Mutating a minibinder against an RNA polymerase alpha C-terminal domain

A proline at the start of a helix, just beyond a glycine-rich loop, was the landmark of this binding site. It belonged to the target, a Cytophagaceae protein containing an RNA polymerase alpha subunit C-terminal domain. All structures and changes in binding described here were computed, not measured.

Target sequence: MQNPKIMAECILKSDAQSQAWYKEQISLLDPLILALGLSQPALRALVNLEVSNVSDLKRLNKETIYNSHGIGPKAYRKLETLF

Starting 94-residue minibinder: SKAKRARINFIMNDYEALMDDLIDDLDKLPIEEAILHARNNFINTLSSQAGISPFSKKDMKEFVKIAKKKDKKKFRKFMDEKKKKFEKLLEAVL

Structure prediction before any mutation:
Amino acid sequence: MQNPKIMAECILKSDAQSQAWYKEQISLLDPLILALGLSQPALRALVNLEVSNVSDLKRLNKETIYNSHGIGPKAYRKLETLF
Amino acid sequence: SKAKRARINFIMNDYEALMDDLIDDLDKLPIEEAILHARNNFINTLSSQAGISPFSKKDMKEFVKIAKKKDKKKFRKFMDEKKKKFEKLLEAVL
């Protein structure tokens, strides 16, 4: 399954297909990211940013991460430990 | 139905998670910054998922007033009351 704009827009929807897709994508995240204990909104935001591993996280503009819906200051502080 | 309830539960679980983050923000950030993030992360995230805002304009004014007091018990009580209101609204419109 690709991650097209339609799938990114599904973060704004809560139907069963979107829930299942996010559950699968979250399960594939880097164990180091999963170990941070992020909430589900934050994990879905990372999926939307196409972050799968720590290298992806390090390459992103930090302001873009900080301003993503679902990533608030608490989630951002946790992510900072991996920058 | 089941699908409706599952969707409402999904949204309300996010409400709880984002509420917990707001409490942490109020403890650790200047009040003006915490209020900004409430608008950008709490309200916008839930509105996008639900198609309706969890807070009315009046609710937002009350939120700011209570948040400025930095009283975690009153803040949690306010958020729990609005949580119930929001869930009932979702049951009516979804």
């Amino acid at each position: 399954m690709q991650n097209p704009k339609i799938m990114a827009e599904c973060i704004l929807k809560s139907d069963a297909q979107s829930q299942a897709w996010y559950k699968e994508q979250i399960s594939l995240l880097d164990p180091l990211i999963l170990a941070l204990g992020l909430s589900q909104p934050a994990l879905r935001a990372l999926v939307n940013l196409e972050v799968s591993n720590v290298s992806d996280l390090k390459r992103l503009n930090k302001e873009t991460i900080y301003n993503s819906h679902g990533i608030g200051p608490k989630a951002y502080r946790k992510l900072e430990t991996l920058f | 139905s089941k699908a409706k309830r599952a969707r409402i539960n999904f949204i309300m679980n996010d409400y709880e998670a984002l509420m917990d983050d707001l409490i942490d923000d109020l403890d650790k950030l200047p009040i003006e910054e915490a209020i900004l993030h409430a608008r950008n992360n709490f309200i916008n995230t839930l509105s996008s998922q639900a198609g309706i805002s969890p807070f009315s304009k009046k609710d937002m004014k009350e939120f700011v007033k209570i948040a400025k007091k930095k009283d975690k018990k009153k803040f949690r009580k306010f958020m729990d009351e609005k949580k119930k209101k929001f869930e009932k609204l979702l049951e009516a419109v979804l």

Two binder helices met the target. On the first, Phe10 lay against target Ser14, Gln19 and Arg44, Asp14 paired with Arg44, and Ala17 and Leu18 covered target Pro41. The second ran past target Tyr66, His69, Gly70 and the landmark Pro73. Each candidate was made from the best design so far, the incumbent, and compared with it.

With Asp24Tyr and Asn41Tyr, the binder's predicted hold on the target loosened, and the candidate was dropped. Binder Asp24 had formed a salt bridge with target Arg77, while Asn41 had grazed the target loop from Ser68 to Gly72. The candidate could not be placed reliably, so a lost charge pair and a crowded loop were only possible explanations.

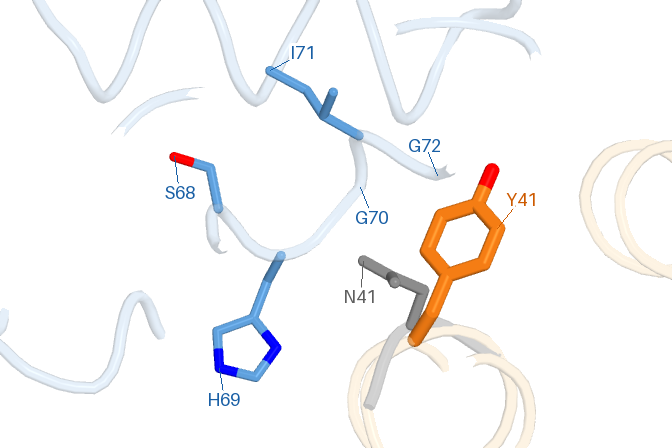
Asn41Tyr beside target Ser68 to Gly72, with the old side chain gray, the new one orange and target residues blue. Dashes in these pictures mark polar contacts in a single prediction; only those that persist from model to model count as bonds in the text.

If Ala6Asn went ahead, the prediction ran, the incumbent would be outperformed. Binder Ala6, on the first helix, had scarcely reached target Gln19, whereas the longer asparagine formed a hydrogen bond with it. This pairing of amides probably explained the gain, and the mutation was kept.

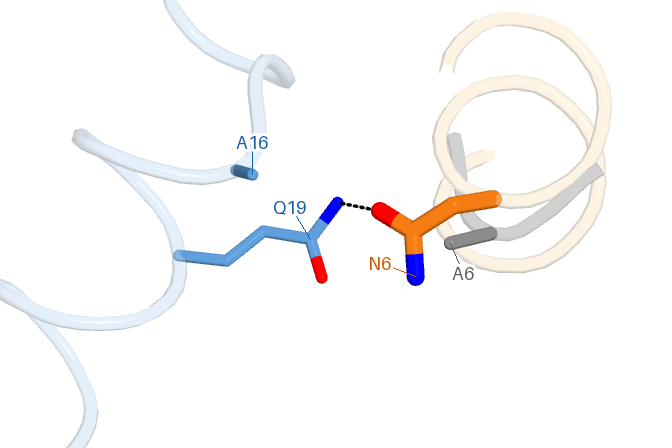
Ala6Asn beside target Ala16 and Gln19.

Checked in silico, Leu29Arg with Glu33Met looked like a downgrade and was discarded. In the binder's connecting loop, Arg29 retained leucine's contact with target Pro73 and added a hydrogen bond to target Tyr66. Met33 rested on that same ring, which glutamate had only brushed. These added contacts did not explain the decline.

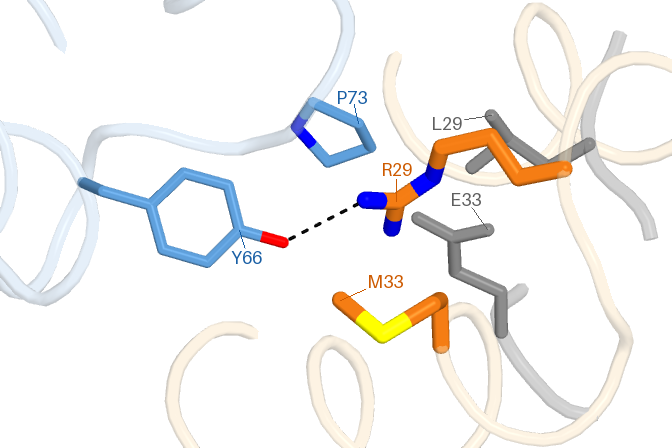
Leu29Arg and Glu33Met beside target Tyr66 and Pro73.

The binder was changed by Arg7Met and Gln49Glu. What followed was enhanced predicted binding, and both were kept. Each position gave up a hydrogen bond to target Ser14, leaving Glu49 without a steady partner, while Met7 settled against target Ile11, Leu12 and Asp15 in a shifted pose. Binder Asp21 also gained a hydrogen bond to the backbone of target Lys74. New hydrophobic packing may have outweighed the polar losses, but neither mutation was tested alone.

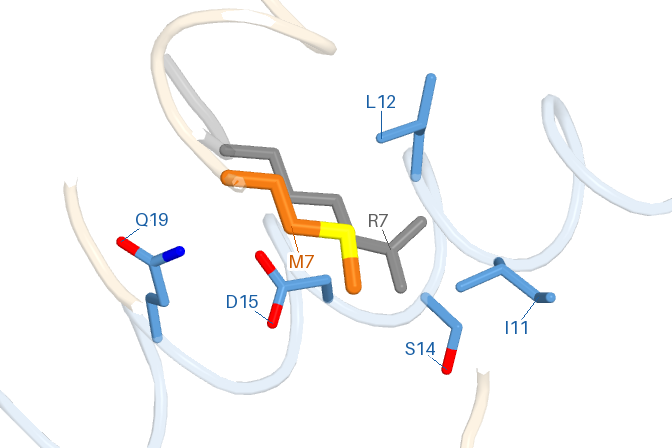
Arg7Met beside target Ile11, Leu12, Ser14 and Asp15.

With Asp14Phe, Leu18Ile and Glu49Ile, the modelled hold loosened greatly, and the incumbent stayed. No dependable complex emerged. Phenylalanine could not replace the salt bridge from binder Asp14 to target Arg44, and isoleucine, branching nearer the backbone, may have fitted target Pro41 and Gly70 less well than Leu18. Glu49 had no steady contact to lose.

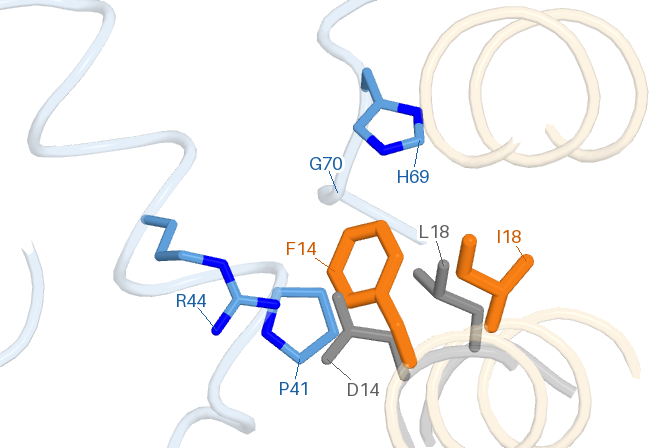
Asp14Phe and Leu18Ile, laid onto the earlier pose, beside target Pro41, Arg44 and Gly70.

If Phe10Tyr, Ala17Val and Leu22Tyr were made, the incumbent was expected to remain by far the better binder, so none was adopted. All three kept their target partners, including Pro41 for Val17 and Pro73 for Tyr22, and Tyr10 added a hydrogen bond to target Arg44. However, the pose moved, and binder Asn40 lost hydrogen bonds to target Asn67 and His69. Extra bulk on the first helix may have displaced the second.

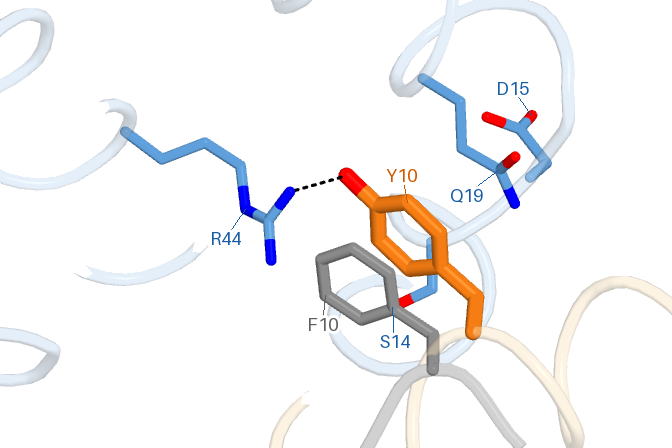
Phe10Tyr beside target Ser14, Gln19 and Arg44.

Tested computationally, Phe10Asn looked like a severe downgrade and was rejected. The binder's phenyl ring had lain against target Gln19 and Arg44, but asparagine only skimmed Gln19. As a lone mutation, this was direct evidence for the value of Phe10, probably because a flat ring offers long polar side chains a broad surface to rest on.

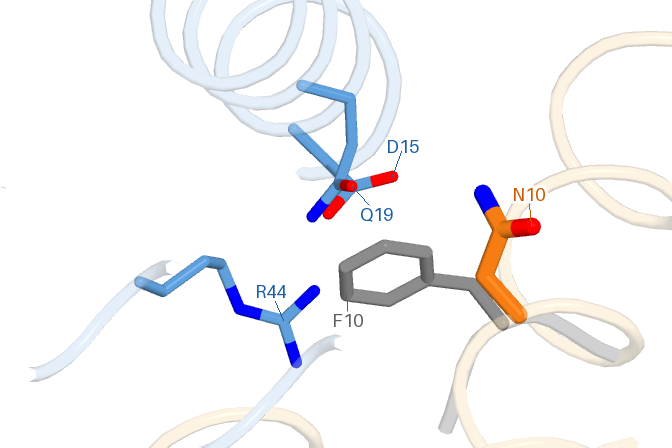
Phe10Asn beside target Asp15, Gln19 and Arg44.

The binder was altered by Met7Pro, with essentially no net effect on predicted binding, and methionine stayed. Contacts with target Ile11, Leu12 and Asp15 gave way to one with Ser14 as the pose adjusted. Methionine's packing thus seemed dispensable, and proline was perhaps tolerated because it sat early in the helix.

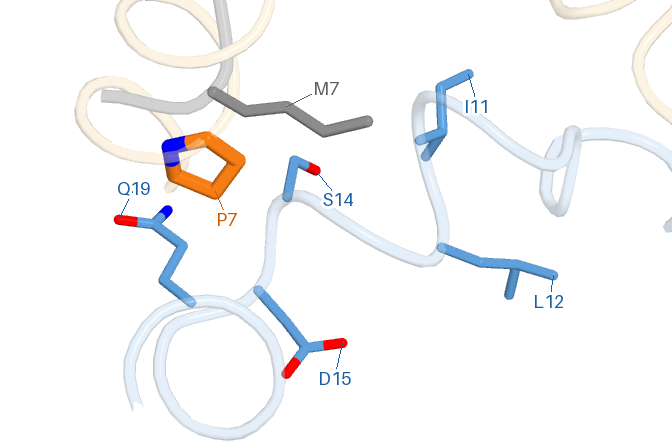
Met7Pro beside target Ile11, Leu12, Ser14 and Asp15.

With Lys4Ile and Asn41Arg, the computed hold weakened sharply, and both were dropped. Binder Lys4 had made only glancing contact with target Leu12, but Asn41 had been hydrogen-bonded to the backbone of target Gly70. Arginine may have been too long to fit against that loop, although no trustworthy pose was available to show it.

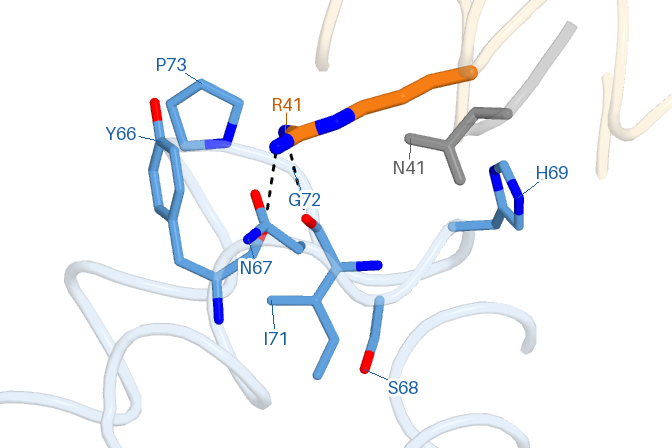
Asn41Arg beside target Tyr66, Ser68, His69, Ile71 and Pro73.

Had Met7Asn, Asp14Pro and Asn41Gln gone ahead, the predicted result would have been a far poorer binder, so the incumbent stood. The candidate found no settled position on the target. Pro14 removed the charge that paired with target Arg44 and probably disturbed the first helix. The other mutations put at risk the packing against target Ile11 and Leu12 and the bond to Gly70.

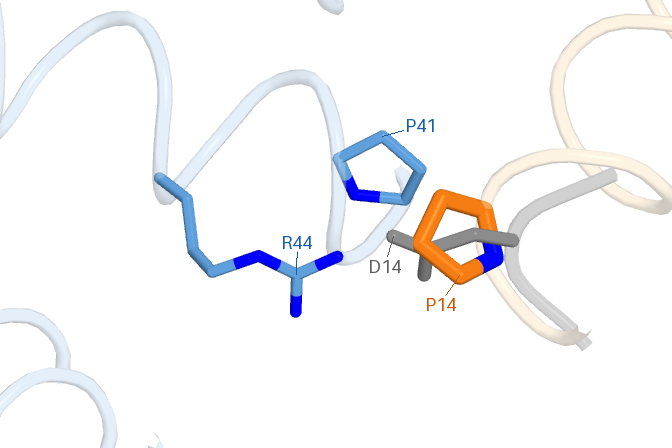
Asp14Pro, laid onto the earlier pose, beside target Pro41 and Arg44.

In silico, Met7Ile, Ala17Gly and Leu29Phe together looked like a large step down and were set aside. The original binder residues had touched target Ile11, Pro41 and Pro73, respectively, but their replacements could not be located with confidence. Glycine both removes a packing methyl group and weakens helices, which made it a plausible but unproven cause.

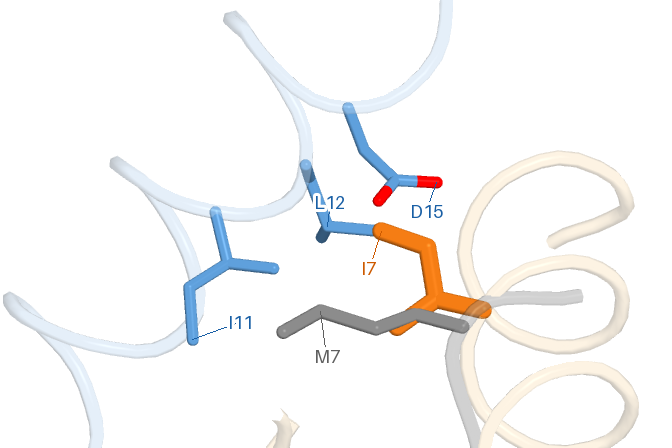
Met7Ile beside target Ile11, Leu12 and Asp15.

The binder received Ile23Val, Ile31Ser and Glu33Ser. Predicted binding improved, and this candidate became the incumbent. None of the new residues held a steady target contact, and the hydrogen bond from Glu33 to target Tyr66 disappeared. The benefit was presumably indirect: the pose shifted, binder Asn6 regained a bond to target Gln19, and binder His37 and Ala38 engaged the target's Tyr66 backbone and Pro73, respectively.

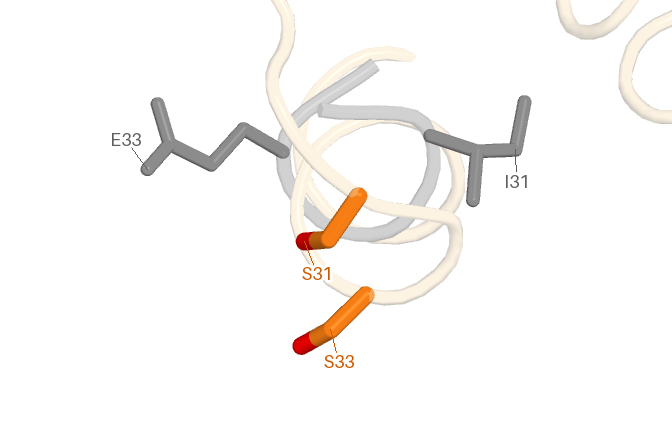
Glu33Ser and Ile31Ser, with the old binder laid onto the new pose.

With Leu22Ile and Ala34Leu, the predicted hold tightened, and both were carried forward. Binder Ile22 met target Pro73 as leucine had, while Leu34 just reached target Tyr66, where alanine had lacked steady contact. Elsewhere, binder Ala17, Leu18 and Asp21 recovered packing against target Pro41, Gly70 and Gly72, respectively, suggesting a better seated first helix.

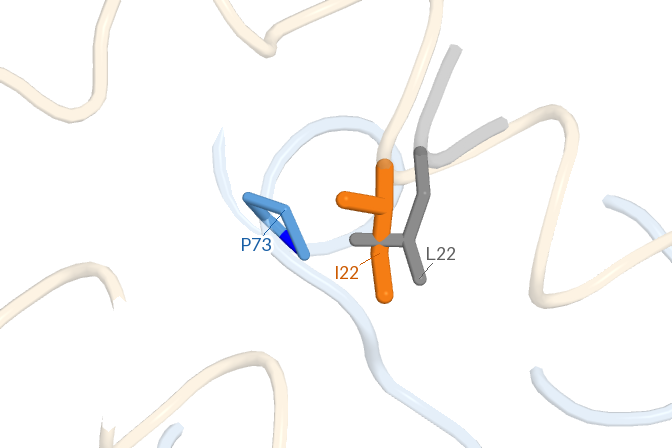
Leu22Ile beside target Pro73.

If Met7His and Asn44Glu were introduced, the incumbent would be roughly matched in predicted binding, so it was retained. Binder Glu44 kept asparagine's packing against target His69 and added a hydrogen bond to it. His7, however, lost methionine's contacts with target Ser14 and Asp15, and binder Asn6 let go of Gln19. Gains and losses may have cancelled.

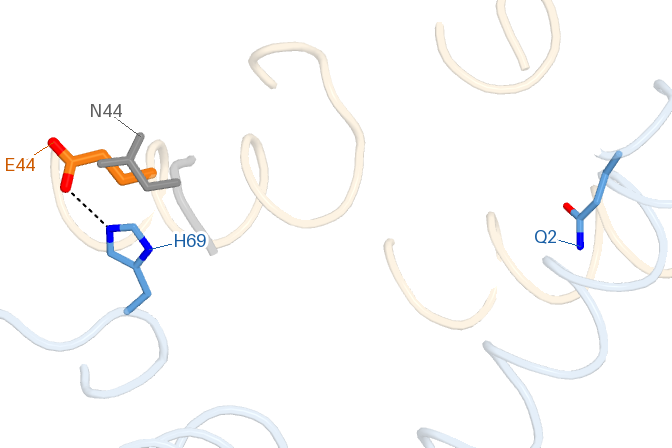
Asn44Glu beside target Gln2 and His69.

Checked by computation, Lys28Met with Leu29Asp looked like a wash and was not kept. Binder Met28 still touched target Arg77 but no longer placed a positive charge beside it, while Asp29 abandoned leucine's contact with target Pro73. Relief of repulsion may have offset the lost packing, or both loop positions may have mattered little.

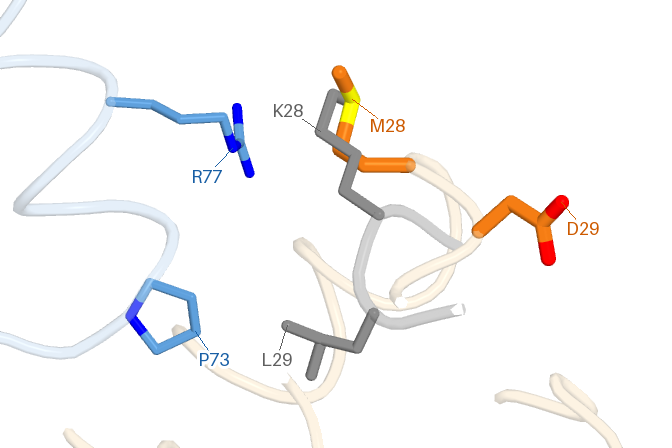
Lys28Met and Leu29Asp beside target Pro73 and Arg77.

The binder was changed by Asp21Tyr and Ala34's replacement was mutated again, as Leu34Trp. Predicted binding was heavily impaired, and the incumbent stayed. Binder Asp21 had hydrogen-bonded to the backbone of target Lys74 and Ala75, at a helix start, where free amide groups suit a carboxylate. Tyr21 bonded instead to the backbone of target Gly37 and Ser39, while Trp34 lay against target Tyr66 and Pro73. Losing the helix cap probably cost more than the rings supplied, though their effects were not separated.

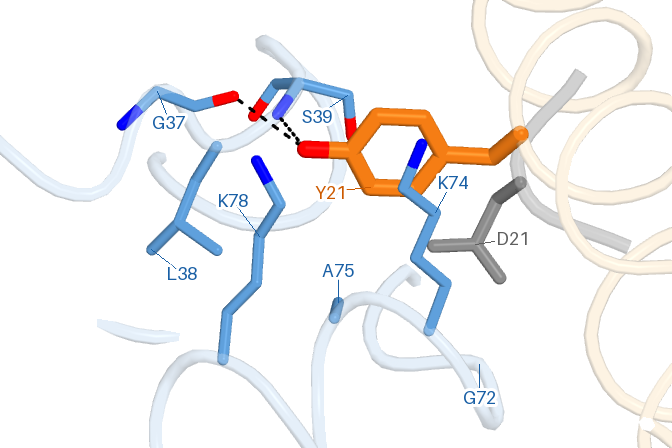
Asp21Tyr beside target Gly37, Ser39, Lys74 and Ala75.

With Asp14Glu, Leu18Tyr and Lys28Ser, the expected hold slackened greatly, and the candidate was rejected. Its placement was too uncertain to assign contacts. Glu14 preserved the charge facing target Arg44 but lengthened its reach, and Tyr18 may have overfilled leucine's space by target Pro41 and Gly70. Any benefit from removing the lysine beside target Arg77 was insufficient.

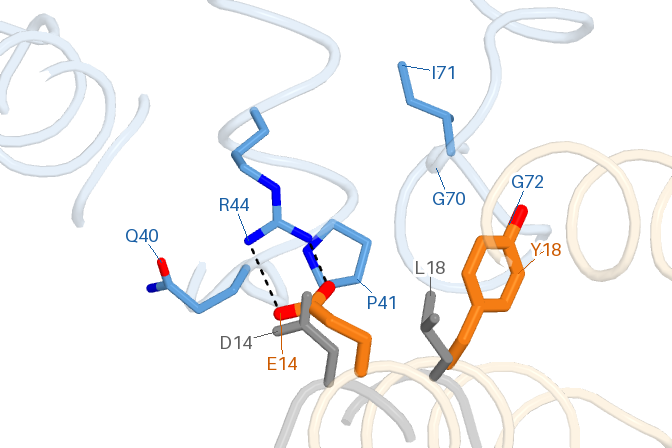
Leu18Tyr and Asp14Glu beside target Pro41, Arg44 and Gly70.

The best design overall carried Ala6Asn, Arg7Met, Leu22Ile, Ile23Val, Ile31Ser, Glu33Ser, Ala34Leu and Gln49Glu. It was predicted to bind far better than the starting design, through a confidently modelled interface.

Final sequence: SKAKRNMINFIMNDYEALMDDIVDDLDKLPSESLILHARNNFINTLSSEAGISPFSKKDMKEFVKIAKKKDKKKFRKFMDEKKKKFEKLLEAVL

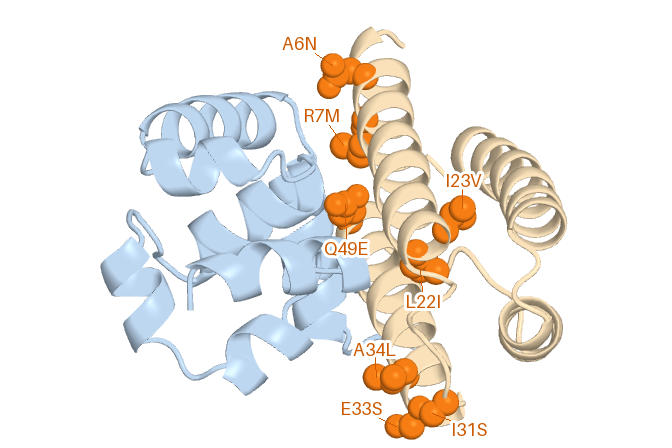
The final complex, with the target pale blue, the binder pale orange and side chains that differ from the start as orange spheres.

The predictions favored a binder built around Phe10 against target Gln19 and Arg44, a short acid at position 14 paired with Arg44, and Ala17 and Leu18 over target Pro41. Asn6 added a hydrogen bond to Gln19, and Glu49 ultimately offered Arg44 another salt bridge. Around target Pro73, they favored binder Asp21 as a helix cap, aliphatic packing from Ile22, acids at 24 and 25 facing target Lys74 and Arg77, and a compact Asn41 bonded to the target's loop backbone.

Binder positions 7, 28, 29 and 44 tolerated some substitution. The changes to avoid were losing the ring at position 10 and, on the weaker evidence of combined mutations, replacing Asp14, Ala17, Leu18 or Asp21, or enlarging Asn41. Across this site, the predictions favored keeping both helices closely seated over adding contacts with bulkier side chains.